Substitutions in a nanobody directed at an archease domain protein

The target is an archease domain-containing protein from Haloechinothrix, and the sequence shown may represent just one domain.

Target sequence: MGSAGTESGYRWLRHTADLRIEAWAPSREKCVAEAVRGLVDSVVEATGDPVSTVEFEVGGETDEDLLVGVLDEVINRMDMSGQVPVTSTVRAGSRGLDVTCGMAELAKTEPVVGVPKPTALHGLQLRKGPNYWSCAVVVEV

Starting nanobody (VHH): QVQLVESGGGLVQVGGSLRLSCVVSGSEDEYYAMGWYRQAPGKRREMVADIFVLGFINYAGSVKGRFTISRDNAKKTSYLQMNNVKPEDTGVYYCRLKNGEDYWGQGTQVTVSS

Predicted complex (target, then binder):
């Protein structure tokens, strides 16, 4: 875990042959945002200025439902548009979570290949600990 | 603490070859992204080659077909094989390692003489 005074962050870990992403933050919403950052960074180097803004809502019965819903929607938008989030802000909403992403265009040579499908996500956890929120997701490769 | 040490830079003639190495110490991570970036005088640092955490490789268009990035996980070492070098390849080459945070080496100078 990033202990060098970082209040929020993520790490990539080995999970058998798959990729595990762990993230932490002072709030549920920031933890979800870090998970998004970890997922996006795993498949693309997202640089450049945003050219558009995308907003969406996610609902669900559990915090894990909210986590998977956000990650699935990010995956879908990258797959459909050829744009990637360079910023992500997550806020609590009346129906769950409200997400705002600043989107940048991929260069012609940037990989869009390798974006996981929503069914590649499993092992989701989103939990409040004593001091910080933490989450985990396994990405099948 | 994570440290990255580049080596292999130097003077090379146009059309020649050079191999850069980057040794990582202080990290026990099994999964990470690695890359090579370069900076010519007066320009921004630019990507040359990346190996993403899941193994995909991306090259800048200007080096595709001429440069090859690789890594040896047992030695914690990344390599950049530079073939058929051109004057525009001149610059300081930096090794990058990423897992949550970015780590950079100090850089190694590559100078392509015409």
């Amino acid at each position: 875990m990033g202990s060098a005074g970082t209040e929020s962050g993520y790490r990539w870990l080995r999970h058998t042959a798959d990729l595990r992403i762990e993230a932490w933050a002072p709030s549920r919403e920031k933890c979800v945002a870090e998970a998004v950052r970890g997922l996006v960074d795993s498949v693309v180097e997202a640089t450049g200025d945003p050219v558009s803004t995308v907003e969406f809502e996610v609902g669900g019965e559990t915090d894990e439902d909210l986590l998977v819903g956000v990650l699935d929607e990010v995956i879908n938008r990258m797959d459909m548009s050829g744009q990637v989030p360079v910023t992500s802000t997550v806020r609590a909403g009346s129906r769950g979570l409200d997400v705002t992403c600043g989107m940048a265009e991929l260069a012609k040579t940037e990989p869009v290949v390798g974006v996981p499908k929503p069914t590649a996500l499993h092992g989701l956890q989103l939990r409040k600990g004593p001091n910080y929120w933490s989450c985990a997701v396994v990405v099948e490769v | 603490q994570v440290q990255l040490v580049e080596s292999g830079g130097g003077l090379v003639q146009v059309g020649g070859s050079l191999r850069l190495s980057c040794v990582v110490s202080g990290s026990e991570d099994e999964y990470y992204a690695m890359g090579w970036y370069r900076q010519a005088p007066g320009k921004r640092r630019e990507m040359v080659a990346d190996i993403f955490v899941l193994g995909f490789i991306n090259y800048a268009g200007s080096v595709k077909g001429r440069f090859t990035i690789s890594r040896d996980n047992a030695k914690k070492t990344s390599y950049l094989q530079m073939n058929n070098v051109k004057p525009e390849d001149t610059g300081v080459y930096y090794c990058r390692l990423k897992n949550g945070e970015d780590y950079w080496g100090q850089g190694t100078q590559v100078t392509v003489s015409s």

The site on the target combines strand residues, including Trp12, Leu13, Arg14 and Leu19, with helical Asp41, Ser42 and Val43 and loop residues such as Val44, Glu45 and Glu110. All structures here are computed, as is every verdict on whether a change strengthens, weakens or maintains binding. Residues are numbered sequentially along each chain, without an antibody numbering scheme. Each design is made from, and compared with, the best one so far, called the template.

1. The substitution p.Glu30Ser leaves predicted binding about the same. In CDR1, Glu30 lies against target Arg14 and forms a salt bridge with it, whereas serine makes no lasting contact. The binder also loses the salt bridge from Asp29 to target Arg11 and the hydrogen bond from Tyr31 to the backbone of target Ala17. These polar links apparently add little, perhaps because water competes for them. The starting nanobody remains the template.

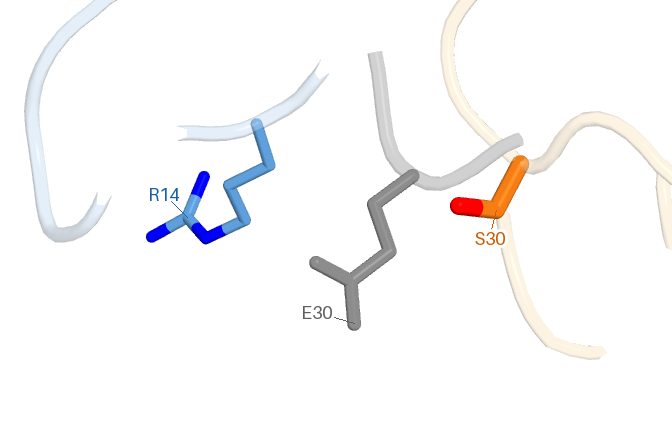
The p.Glu30Ser substitution beside target Arg14, with the old side chain in gray, the new one in orange and target residues in blue. Throughout, dashed lines are the polar contacts of just the one model drawn; a bond that most other predictions lack is treated as absent in the text.

2. With p.Arg96Ser, the nanobody is predicted to bind much more weakly. Arg96, in CDR3, forms a salt bridge with target Glu45, which a short, neutral serine cannot reproduce. The model finds no reliable placement for the variant, suggesting that this charge pair helps hold the complex together. Arginine stays.

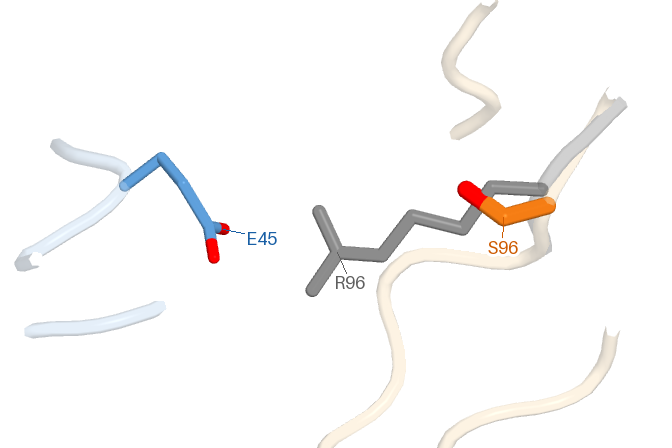
The p.Arg96Ser variant laid onto the template's pose, near target Glu45.

3. The CDR3 substitution p.Gly100Pro is expected to hurt. Gly100 only grazes target Tyr10 and Arg37, so lost contacts hardly explain the result, and the variant's binding mode is uncertain. Glycine permits backbone angles that proline forbids, and the loop may need them. The template is unchanged.

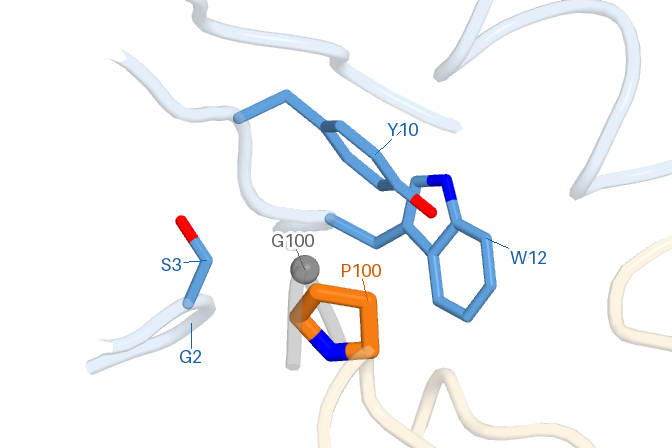
Position 100 in p.Gly100Pro, with target Gly2, Ser3, Tyr10 and Trp12.

4. For p.Asn58Leu, the model sees little change in binding. Asn58, in CDR2, makes marginal contact with target Glu110, and leucine rests against that residue more fully. A nonpolar group beside a charged loop residue evidently offers little benefit, and leucine is not adopted.

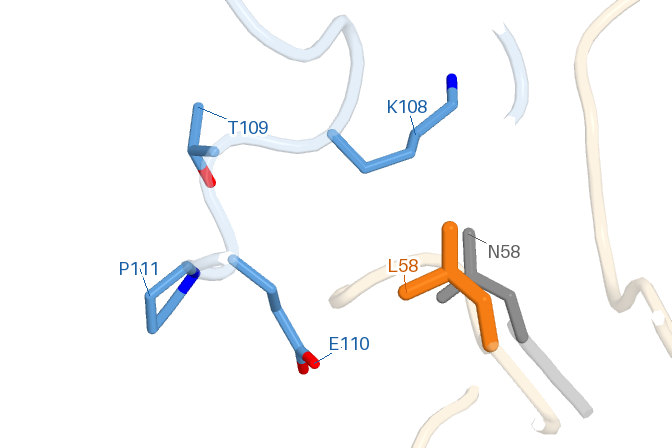
The p.Asn58Leu substitution next to target Lys108, Thr109, Glu110 and Pro111.

5. A design carrying p.Asp29Ser/p.Phe52Asp/p.Leu54Glu is far less likely to bind, by the model. In the template, Asp29 pairs with target Arg11, while in CDR2 Phe52 covers target Val43, Val44 and Glu45, and Leu54 meets target Leu19 and Val141. The variant has no well-defined position on the target. Placing carboxylates against largely nonpolar surfaces, one of them beside Glu45, is a plausible cause, although the three effects cannot be separated. All three are discarded.

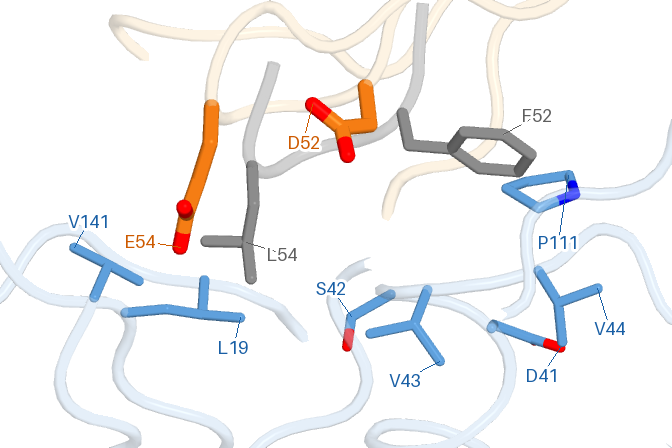
The p.Phe52Asp and p.Leu54Glu substitutions laid onto the template's pose, among target Leu19, Asp41, Ser42, Val43, Val44, Pro111 and Val141.

6. Introducing p.Arg96Tyr makes predicted binding weaker. Tyrosine is large and can donate a hydrogen bond, but it cannot form the salt bridge to target Glu45, and the model is again unsure how the proteins fit together. Since both a small and a large neutral residue fall short, the positive charge probably matters. Arg96 is retained.

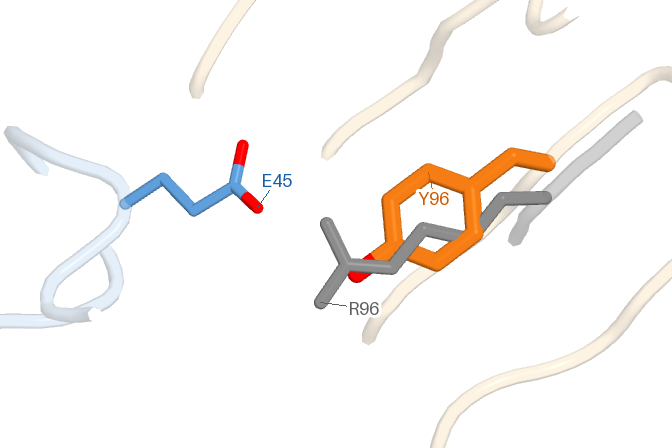
Position 96 in p.Arg96Tyr, with target Glu45.

7. The p.Asn58Tyr design is predicted to bind about as tightly as the template. In place of asparagine's light touch on target Glu110, tyrosine hydrogen bonds to the backbone of target Val43 and leans against Pro111. Meanwhile, binder Tyr31 loses its bond to target Ala17, and binder Phe56 its contact with target Val113. The gains and losses may cancel, and the template stands.

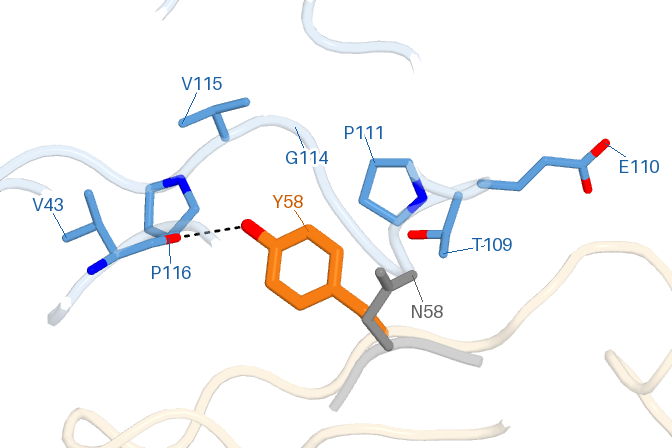
The p.Asn58Tyr substitution with target Val43, Thr109, Glu110, Pro111, Gly114, Val115 and Pro116.

8. With p.Tyr31Phe, the nanobody is predicted to bind more tightly. Tyr31, in CDR1, nestles against target Trp12, Leu13, Arg14, Asp18 and Leu19 and hydrogen bonds to the backbone of Ala17 and Asp18. Phenylalanine gives up those bonds and the Asp18 contact but keeps the rest. The ring seems to be what counts, and the hydroxyl's bonds may not repay the cost of removing it from water. This design becomes the template.

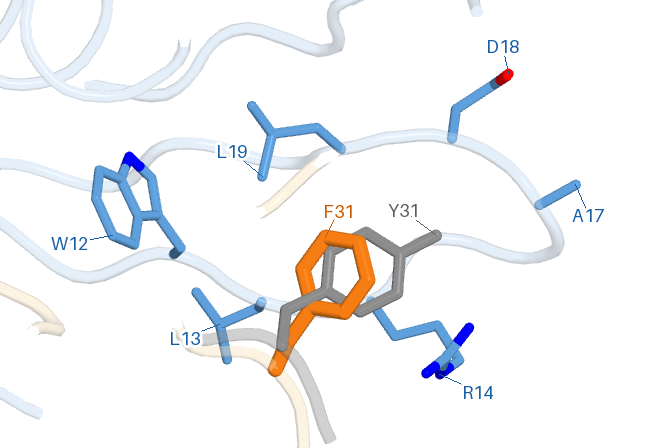
The p.Tyr31Phe substitution against target Trp12, Leu13, Arg14, Ala17, Asp18 and Leu19.

9. The CDR2 substitution p.Val53Leu is expected to yield a much weaker binder. Leucine touches the same target residues as valine, namely Trp12, Leu19 and Ser42, but neighboring binder Leu54 loses contact with target Leu19. In this template the longer side chain may displace its neighbor, though that small difference does not fully explain so large a drop. The template keeps Val53.

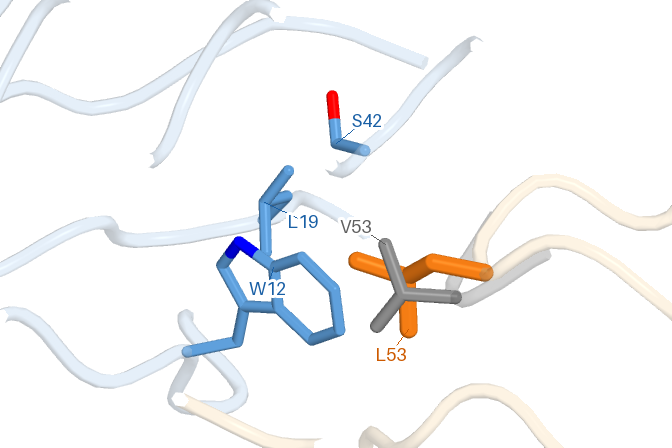
The p.Val53Leu substitution among target Trp12, Leu19 and Ser42.

10. Predicted binding is much weaker with p.Asn99Phe. In CDR3, Asn99 lies along target Arg11 and Trp12 and hydrogen bonds to the Trp12 backbone. The phenylalanine side chain is bulkier and cannot make such a bond, and either feature could explain why the model no longer settles on a binding arrangement. Asn99 stays.

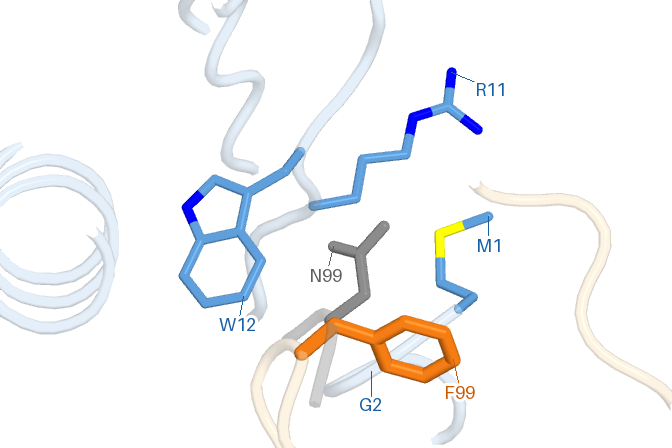
Position 99 in p.Asn99Phe, with target Met1, Gly2, Arg11 and Trp12.

11. The substitution p.Phe31His is expected to hurt considerably. Histidine retains the contacts with target Trp12, Leu13, Arg14 and Leu19. Elsewhere, binder Asn58 gains contact with target Glu110, and binder Asp29 loses its salt bridge to target Arg11, a loss tolerated in design 1. A likelier explanation is that the smaller, more polar ring suits this hydrophobic patch poorly, consistent with the preference for phenylalanine over tyrosine. Phe31 is kept.

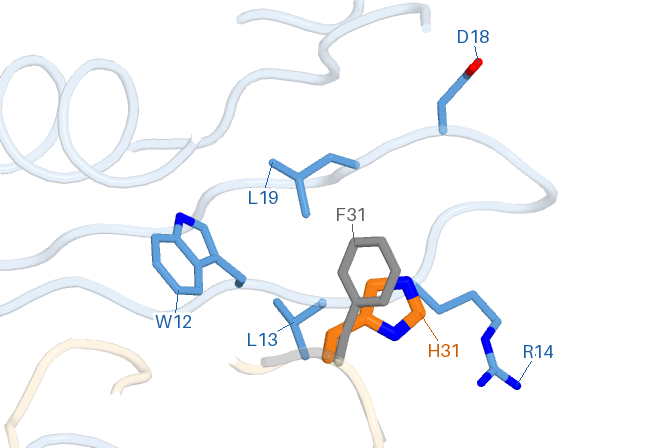
The p.Phe31His substitution against target Trp12, Leu13, Arg14, Asp18 and Leu19.

12. By the model, p.Gly100Ser makes the nanobody much less likely to bind. Serine brushes only target Tyr10, yet the whole binder shifts. Binder Asp29 and Phe31 gain backbone hydrogen bonds with target Arg14 and Trp12, respectively, but the Asp29 salt bridge goes, Phe31 leaves target Leu19 and Asn58 leaves target Pro111. Binder Asp50 also approaches the like-charged target Glu45. Together with the proline result, this suggests that CDR3 needs glycine's flexibility or small size here, and Gly100 remains.

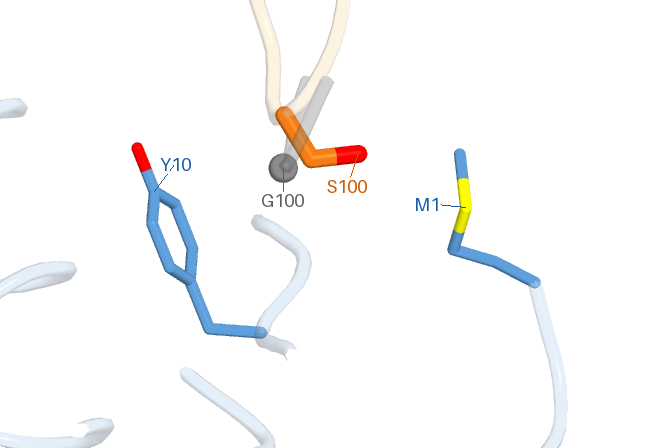
The p.Gly100Ser substitution near target Met1 and Tyr10.

13. The CDR2 substitution p.Phe56Gly is expected to help. Phe56 rests on target Val113 and Gly114, while glycine scarcely reaches Val113. However, binder Val53 and Leu54 now form backbone-to-backbone hydrogen bonds with target Ser42, and Leu54 also lies against it. The Asp29 salt bridge is lost, as are the contacts of Leu54 with target Val141 and of Asn58 with target Pro111. Removing the ring may let CDR2 settle closer to the target helix. This design, carrying Phe31 and Gly56, is the new template.

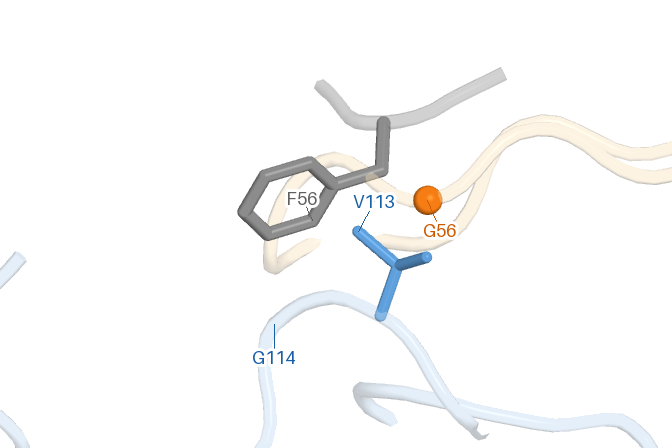
The p.Phe56Gly substitution beside target Val113 and Gly114.

14. Combining p.Asp29Asn/p.Phe31Val/p.Asn99Trp gives what is expected to be a far weaker binder, and its placement on the target is unresolved. Asp29 by now only skims target Leu13. Valine, though, removes the ring that covers target Trp12, Leu13, Arg14 and Leu19, and tryptophan replaces the asparagine bonded to the Trp12 backbone. Earlier results make these two the likelier causes, but neither is isolated here. None of the three is carried forward.

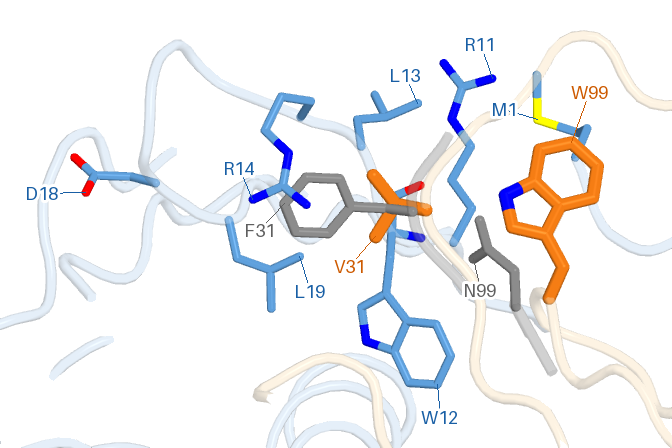
The p.Phe31Val and p.Asn99Trp substitutions with target Met1, Arg11, Trp12, Leu13, Arg14, Asp18 and Leu19.

15. The p.Ala33Ser/p.Phe52Tyr/p.Val53Leu design is predicted to bind more tightly. In CDR1, Ala33 sits against target Trp12, whereas serine only lightly touches Trp12 and Asp41. Tyr52 keeps the contacts with target Val43, Val44 and Glu45 and adds Thr109. Leu53 retains target Trp12 and Ser42 and reaches Leu19, but lacks valine's backbone bond to Ser42. Binder Leu54 trades target Leu19 and Val43 for Val141, and binder Ile57 gains a backbone hydrogen bond with target Glu110. Binder Lys98 leaves target Trp12 and nears the like-charged Arg37.

No single substitution can take the credit. Because p.Val53Leu alone is strongly unfavorable in design 9, its effect may depend on its surroundings, which now include Gly56, Ser33 and Tyr52. All three substitutions are kept.

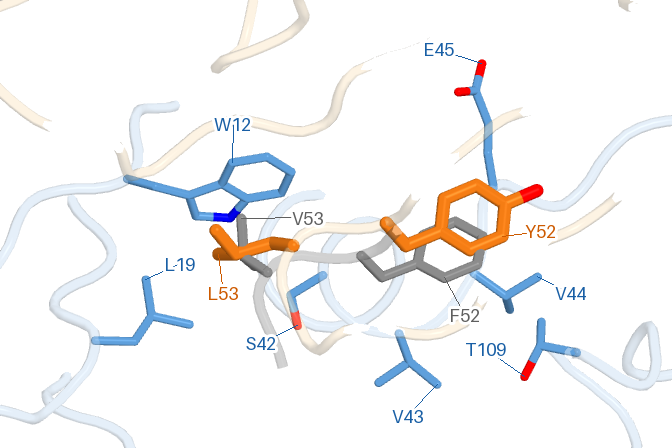
The p.Phe52Tyr and p.Val53Leu substitutions with target Trp12, Leu19, Ser42, Val43, Val44, Glu45 and Thr109.

Design 15 is the best overall and carries p.Tyr31Phe/p.Ala33Ser/p.Phe52Tyr/p.Val53Leu/p.Phe56Gly. Its interface is modelled with confidence, and its predicted binding is much stronger than that of the starting nanobody.

Final sequence: QVQLVESGGGLVQVGGSLRLSCVVSGSEDEFYSMGWYRQAPGKRREMVADIYLLGGINYAGSVKGRFTISRDNAKKTSYLQMNNVKPEDTGVYYCRLKNGEDYWGQGTQVTVSS

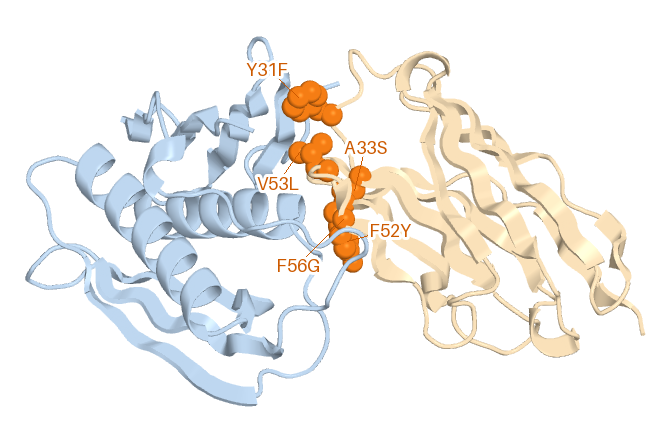
The final complex, with the target in pale blue, the binder in pale orange and side chains that differ from the start as orange spheres.

Against this target, the predictions favor a binder that covers the surface around Trp12 and Leu19 with nonpolar side chains, particularly a phenylalanine ring at position 31. In CDR2, the best design places an aromatic residue at 52 over target Val43 to Glu45 and aliphatic residues at 53 and 54. Glycine is preferred to phenylalanine at 56, apparently letting the loop backbone bond to target Ser42. In CDR3, the predictions favor Arg96 opposite target Glu45, Asn99 bonded to the target Trp12 backbone, and Gly100. Binder Lys98, never varied, adds salt bridges to target Asp41 and Glu45, and framework Lys64 pairs with target Glu110.

Positions 30 and 58 appear tolerant, and the Asp29 salt bridge seems dispensable. The predictions argue against neutral residues at 96, histidine at 31, bulky aromatics at 99, replacing Gly100 and, less certainly, acids at 52 and 54. Leucine at 53 is supported only in the company of the other changes to the final design.